Binder mutations against a gamma-butyrobetaine hydroxylase-like domain

The target is a gamma-butyrobetaine hydroxylase-like N-terminal domain-containing protein from Pseudoalteromonadaceae.

Target sequence: MYIVTKLHYHRKSKKLDIVFDDGLECSLTSEFLRTHSPSAQVQGHGTGMKLVLNKQHVAITKLEPVGHYAVRLSFDDGHNSGLYSWQYLRTLSTDHDTLWESYQQRVQEHNETEHTVPIKFVP

Starting minibinder sequence: QSPNRNYLSPFEIQLQGLASDMNEMERMMDEIGSGSEEAREELKRRYEEFKVVFYAFRRRFRRRAKPVVPEFLRRMARVEAFVN

The predicted pose of the binder on its target:
């Protein structure tokens, strides 16, 4: 069981620094945290994780520990329903590159679909 | 308690987590009332775990924890009486 011992949000870089009790340190962007929020709105209800778009500029406005196992992150787009457990933050930290690459692939596929179906642009 | 804080120390993380747990146990007491024995047993389980964590917090932070201990002890006494 991993325990987060320190949280520090950097407003200029929009990165959350996390320190775990085993000494691991990680820096995760607000965009990554927002697009991988553990809330039901993002994780879906059995239909897979939803593709959250256009969060390149999102910022964290509030860090609220909840129980001994999680922090609630509030974002300036109004999203505050994600409870990030220490274990989930650890997973996000260790699997970051894989998760981010998967997310970027999904964004690319979405953008290609939008460009190959131009019906929405017909005046 | 500071909604604009960009930094949470180990003390603040544990303190706010304990406060959150206490609030939840009190909410559970209000909802249970004289109701379900299963719900009361779950609250008792949470309270026993809370005690372990609270006394570890007191030991770890000693003087820094001292100002908040009396309030936690008062609220714990209410939960103790309810579950026992």
């Amino acid at each position: 069981m991993y325990i987060v011992t320190k949280l520090h949000y950097h407003r200029k870089s929009k990165k959350l620094d996390i320190v775990f009790d085993d000494g691991l340190e990680c820096s995760l962007t607000s965009e990554f945290l927002r697009t991988h929020s553990p809330s039901a709105q993002v994780q879906g209800h059995g239909t897979g994780m939803k593709l959250v778009l256009n969060k390149q500029h999102v910022a964290i406005t509030k860090l609220e520990p909840v129980g001994h196992y999680a922090v609630r992150l509030s974002f300036d787009d109004g999203h505050n329903s994600g409870l990030y457990s220490w274990q989930y933050l650890r997973t996000l930290s260790t699997d970051h590159d894989t998760l981010w690459e998967s997310y970027q692939q999904r964004v690319q596929e979405h953008n290609e679909t939008e460009h190959t179906v131009p019906i929405k642009f017909v005046p | 308690q500071s909604p604009n804080r960009n930094y949470l120390s180990p003390f603040e993380i544990q303190l706010q987590g304990l406060a959150s747990d206490m609030n939840e146990m009190e909410r559970m007491m209000d909802e249970i009332g004289s109701g379900s024995e299963e719900a009361r047993e779950e609250l008792k389980r949470r309270y026993e775990e809370f005690k372990v964590v609270f006394y570890a917090f007191r030991r770890r932070f000693r003087r820094r924890a001292k100002p908040v201990v009396p309030e936690f002890l008062r609220r714990m006494a209410r939960v103790e009486a309810f579950v026992n």

Every structure and change in binding described here is predicted, and none is measured.

1. Binder Y7, in a loop, lies against target K6 and H8. Does Y7→F favour predicted binding or disfavour it? Neither, it seems. F7 keeps both contacts, which suggests that the hydroxyl adds little. The starting sequence remains the working design.

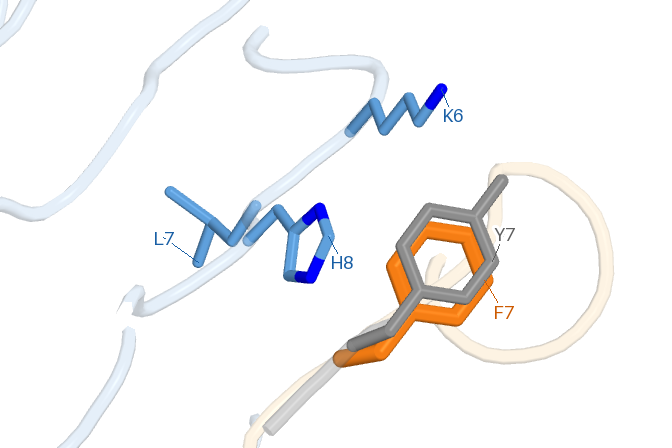
Y7→F beside target K6, L7 and H8, with the old side chain gray, the new one orange and the target blue. Throughout, dashed lines are the polar contacts of just the one model drawn; only those that persist from model to model count as bonds in the text.

2. Binder N6, in the same loop, makes a backbone hydrogen bond with target Y9 and touches Y9 and R11. Is N6→Y a favourable change? Yes, predicted binding improves. Y6 keeps those contacts and also reaches target T61, probably because its ring covers more surface. This candidate becomes the working design.

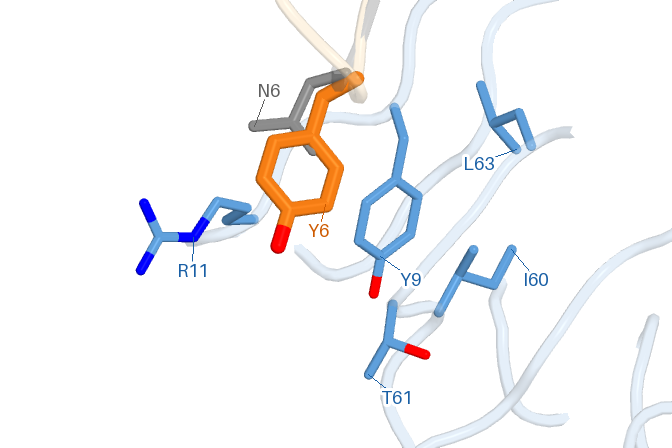
N6→Y near target Y9, R11 and T61.

3. Binder R60, in the second helix, has no lasting contact with the target. Does R60→M give the target a stronger partner than the working design? No, a weaker one is predicted. M60 makes no lasting contact either. Elsewhere, binder R5 gains target K62 and L63 while binder I13 loses target L7, but these shifts do not clearly explain the result.

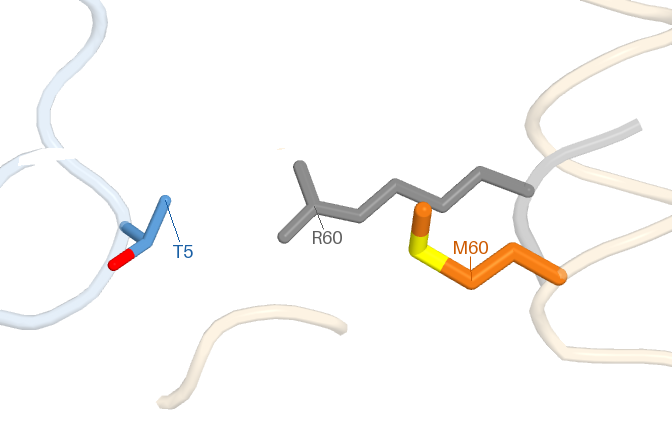
R60→M with target T5.

4. Binder Y7 rests on target K6 and H8, and D21, in the first helix, on target G67. What verdict do Y7→E and D21→G earn together? Strongly unfavourable, with predicted binding far lower. The candidate has no reliable placement on the target. Losing the ring or loosening the helix with glycine could each be responsible.

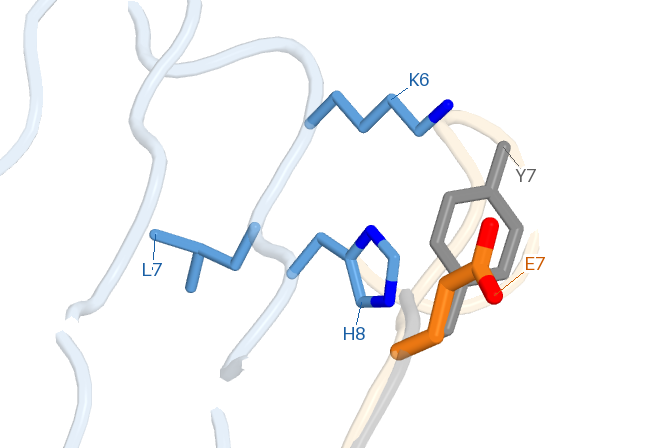
Y7→E beside target K6, L7 and H8.

5. Binder L8 makes a backbone hydrogen bond with target L7 and nestles among L7, L63 and P65. Would one expect the L8→M candidate to bind less well than the working design? Yes, weaker binding is expected. Its position on the target is uncertain. Methionine is also hydrophobic, but its flexible, unbranched chain may fit this patch less snugly.

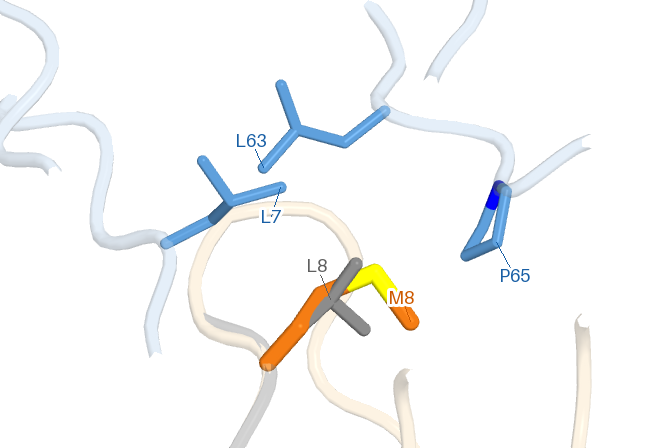
L8→M among target L7, L63 and P65.

6. Binder D21 touches target G67. Does D21→L favour predicted binding or disfavour it? It strongly disfavours it. No dependable bound arrangement emerges, so the cause is unclear, though a bulky, branched hydrocarbon may sit poorly against this target loop.

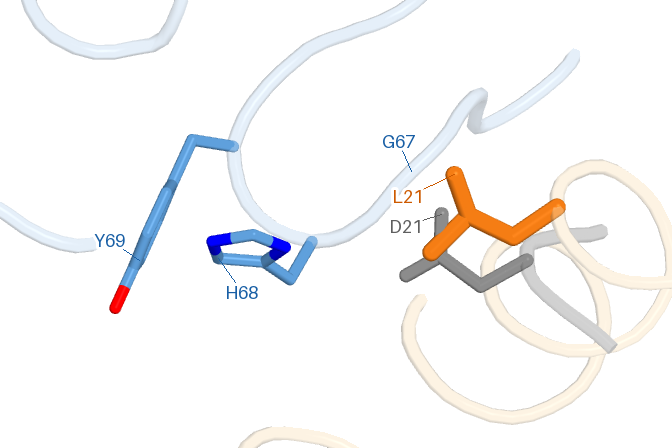
D21→L near target G67, H68 and Y69.

7. Binder Y6 touches target Y9, R11 and T61, while E49, in the second helix, lies against target H68 and hydrogen-bonds to it. Are Y6→R and E49→D favourable together? No, predicted binding is far worse. The candidate cannot be placed with confidence. Arginine could repel target R11, and the shorter aspartate could fall short of H68, but the two effects cannot be separated.

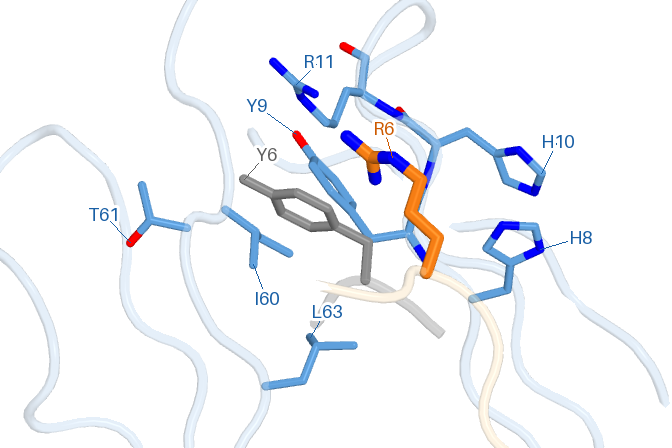
Y6→R, laid onto the working design's pose, near target Y9, R11 and T61.

8. Binder P10, at the start of the first helix, touches target T5, and V53, in the second, touches target H68. Do P10→A and V53→Y give the target a stronger partner? Yes, a far stronger one is predicted. A10 adds a backbone hydrogen bond with T5, plausibly through the amide hydrogen that proline lacks, and Y53 adds a hydrogen bond to H68. The backbone of target G67 now bonds with binder G17 instead of S20, and binder I13 gains target P65. Either mutation could account for the improvement, and both enter the working design.

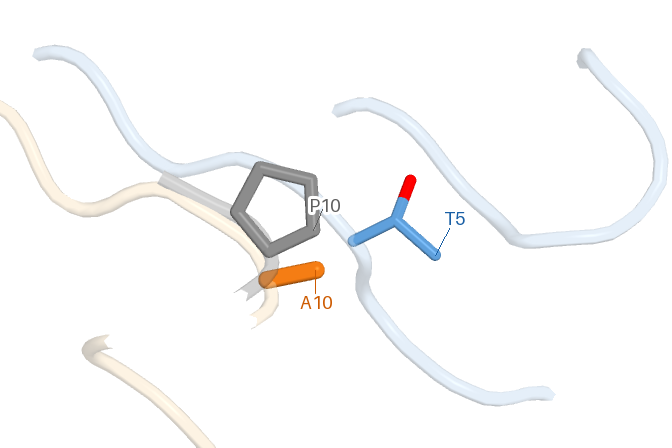
P10→A beside target T5.

9. Binder L8 sits among target L7, L63 and P65. What verdict does L8→A earn? Very unfavourable, as predicted binding drops sharply. A8 keeps the backbone hydrogen bond with L7 but loses all the side-chain packing, and hydrogen bonds to target G67 and H68 also disappear. A methyl group is probably too small for this hydrophobic patch.

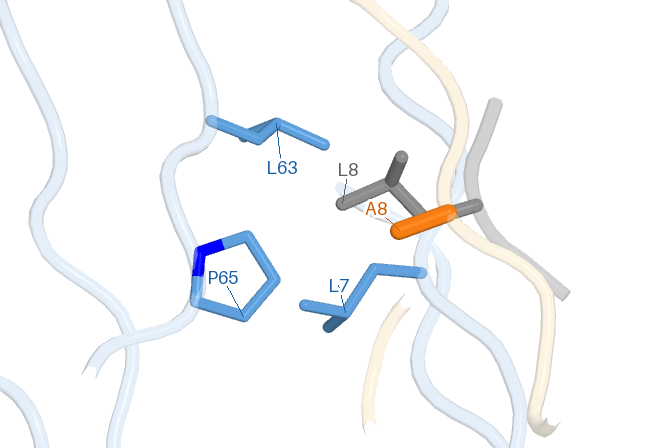
L8→A among target L7, L63 and P65.

10. Binder Y6 spans target Y9, R11 and T61. Would one expect Y6→V to weaken binding? Yes, much weaker binding is expected. V6 holds on to Y9, backbone bond included, but reaches neither R11 nor T61, and binder Y53 loses its hydrogen bond to target H68. Valine seems too short to cover this surface.

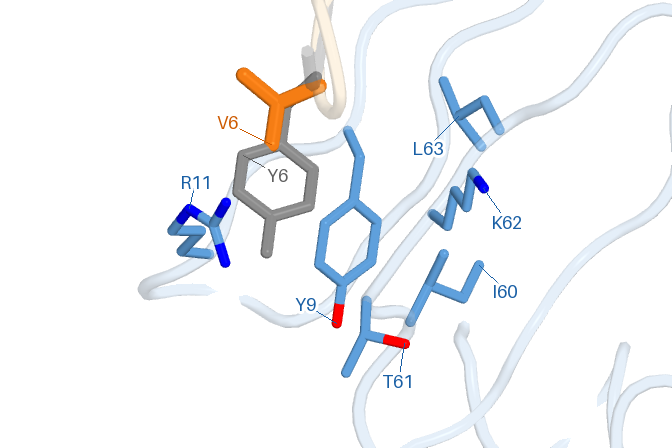
Y6→V near target Y9, R11 and T61.

11. In the first helix, binder I13 contacts target V4, K6, L7, P65 and W86, and Q16 leans on target P65. Do I13→M and Q16→E favour predicted binding or disfavour it? They strongly disfavour it. The modelled complex is unreliable. Methionine may fit the largely hydrophobic site poorly, or a new charge beside P65 may be costly.

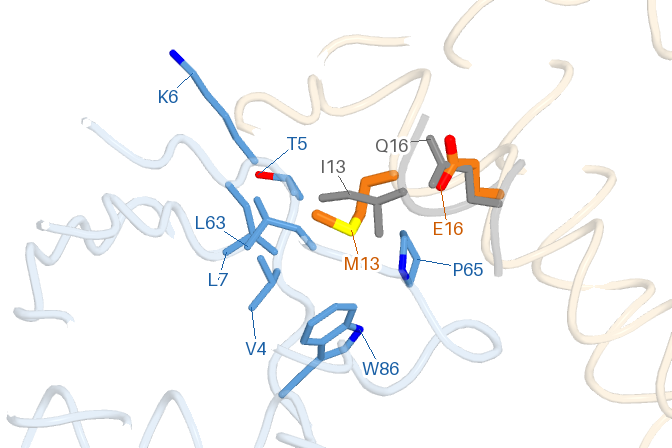
I13→M and Q16→E near target V4, L7, P65 and W86.

12. Binder S20 only grazes target P65, V66 and G67. Is S20→N a favourable change? No, predicted binding falls steeply. N20 hydrogen-bonds to the backbone of P65, but the backbone bond between binder G17 and target G67 is lost. The larger side chain may keep the helix from settling close to the target, so a new hydrogen bond need not be a net gain.

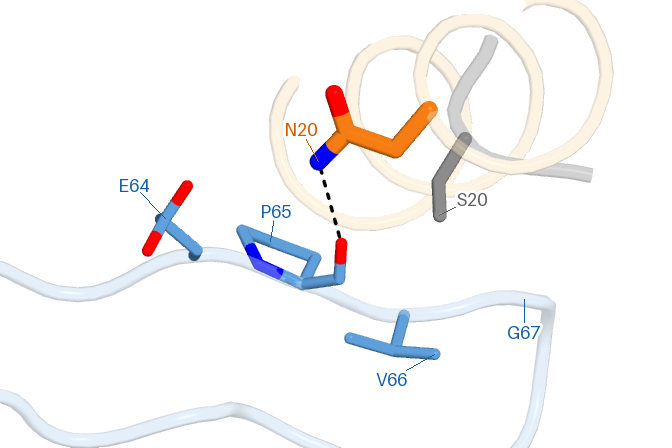
S20→N beside target P65, V66 and G67.

13. Binder Y6 lies across target Y9, R11 and T61. Does Y6→H give the target a stronger partner? No, a much weaker one is predicted. H6 retains the backbone bond and the contacts with Y9 and R11, but misses T61. Asparagine and valine miss it too, which suggests that tyrosine's reach matters and that a smaller aromatic ring is not enough.

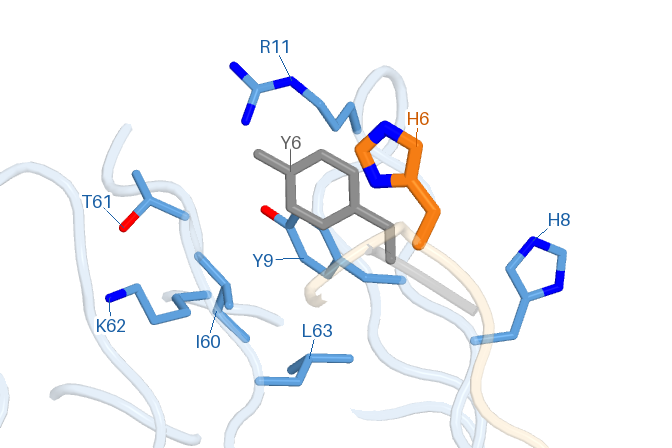
Y6→H near target Y9, R11 and T61.

14. Binder S9 just brushes target T5, while Y53 rests against target H68 and hydrogen-bonds to it. What verdict do S9→T and Y53→V earn? Unfavourable, with predicted binding down. T9 stays marginal, and V53 touches H68 without the hydrogen bond. Binder D21 picks up a bond to H68, while binder G17 loses its bond to target G67. This hints that Y53 is useful, although T9 may share the blame.

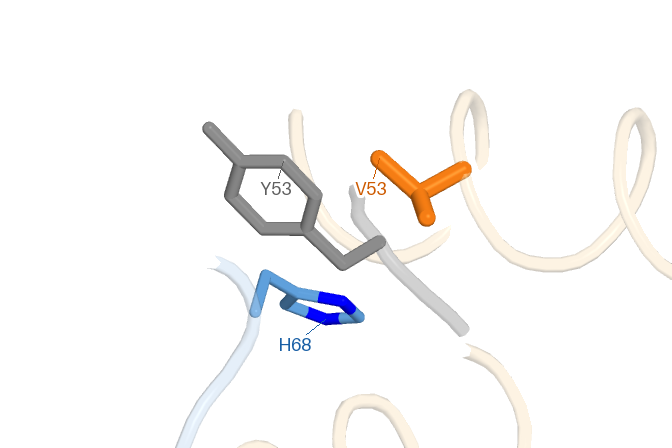
Y53→V beside target H68.

15. Binder E12, in the first helix, makes only faint contact with target P65. Would one expect E12→V to weaken binding? Yes, a large loss is expected. The candidate finds no convincing position, and so slight a contact does not explain why. Valine's poorer fit to helical backbones is one possibility.

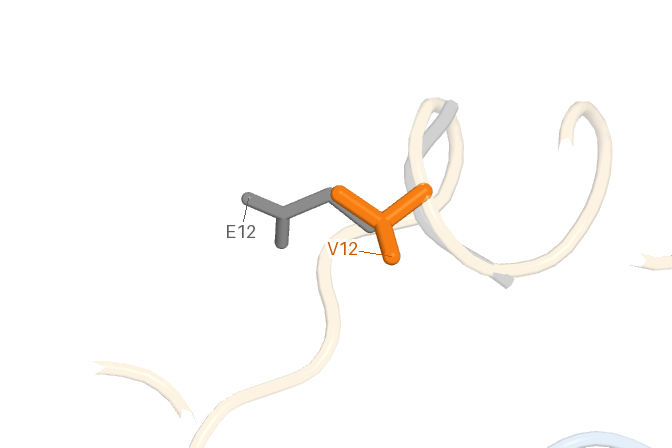
E12→V, with no target residue close enough to be drawn.

16. Binder I13 is surrounded by target V4, K6, L7, P65 and W86. Does I13→G favour predicted binding or disfavour it? It disfavours it heavily. No trustworthy complex results. Glycine presumably leaves the hydrophobic site empty and may also destabilise the helix.

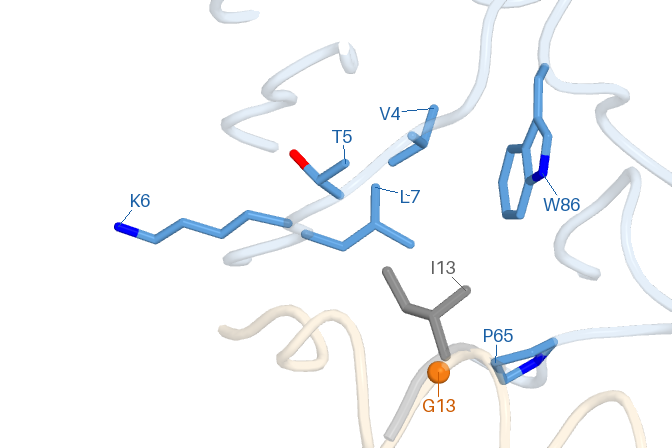
I13→G, laid onto the working design's pose, near target V4, L7, P65 and W86.

17. Binder I13 occupies that same site, and D21 now only skims target G67 and H68. Are I13→V and D21→L favourable together? No, predicted binding is far poorer. The binder's placement is again uncertain. Valine may underfill the site, but D21→L alone is very damaging in candidate 6, so this says little about V13 itself.

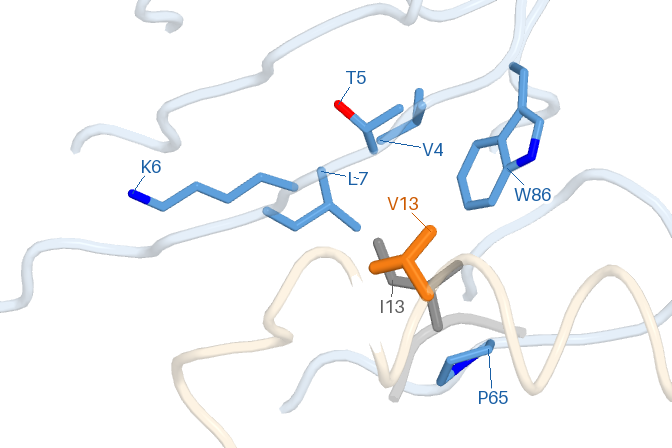
I13→V near target V4, L7, P65 and W86.

18. Binder D21 lies at the fringe of target G67 and H68. Does D21→E give the target a stronger partner? Yes, a stronger one is predicted. E21 settles against H68. Binder E49 and Y53 now hydrogen-bond to target Y69, which Y53 also rests on, while the bonds from Y53 to H68 and from binder G17 to target G67 are lost. Glutamate's extra length may help, as may its greater preference for helices. This becomes the working design.

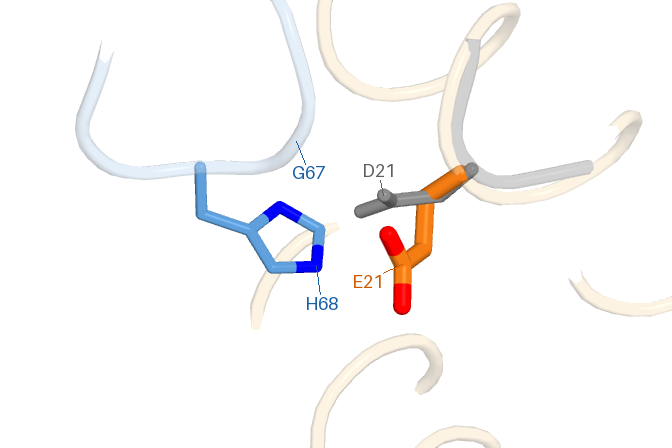
D21→E beside target G67 and H68.

19. Binder E21 rests against target H68. What verdict does E21→A earn? Neutral, with predicted binding about level. A21 scarcely reaches G67 and H68, while binder S20 gains contact with target V66 and a hydrogen bond to the G67 backbone. Neither charge nor length seems essential, then. Glutamate and alanine may both support the helix while avoiding leucine's branched bulk. The working design keeps E21.

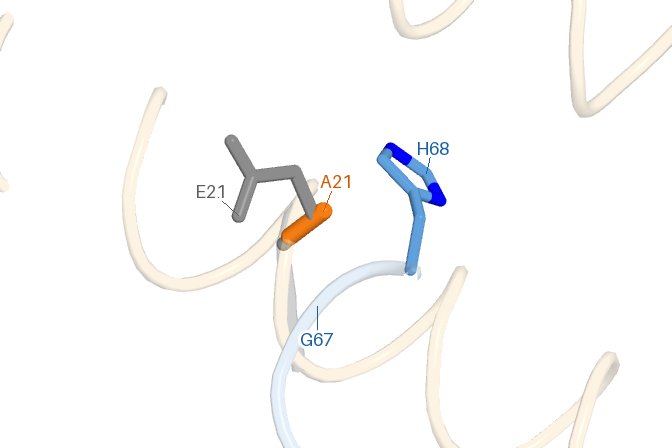
E21→A beside target G67 and H68.

The best design overall is candidate 18, which carries N6→Y, P10→A, D21→E and V53→Y and is predicted to bind far better than the start.

Final sequence: QSPNRYYLSAFEIQLQGLASEMNEMERMMDEIGSGSEEAREELKRRYEEFKVYFYAFRRRFRRRAKPVVPEFLRRMARVEAFVN

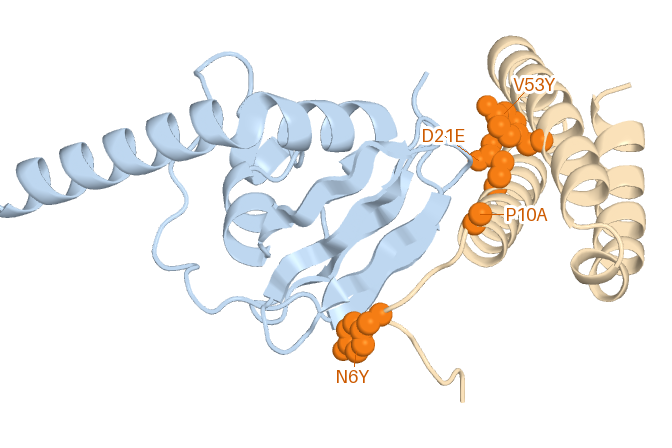
The final complex, with the target pale blue, the binder pale orange and side chains that differ from the start as orange spheres.

The predictions favour a binder that makes backbone hydrogen bonds from positions 6, 8 and 10 to target Y9, L7 and T5, with closely fitting side chains alongside. They prefer tyrosine at 6, reaching target R11 and T61, and accept tyrosine or phenylalanine at 7, over target K6 and H8. Leucine suits 8, among target L7, L63 and P65, and isoleucine suits 13, against target V4, L7 and W86. Alanine at 10 and tyrosine at 53 are favoured as a pair, with binder Y53 and E49 engaging target H68 and Y69. Position 21 takes glutamate or alanine.

The predictions argue against smaller residues at binder positions 6, 8 and 13, methionine at 8, asparagine at 20 and leucine at 21. They also favour keeping binder E12 and R60, even though these make little or no contact with the target.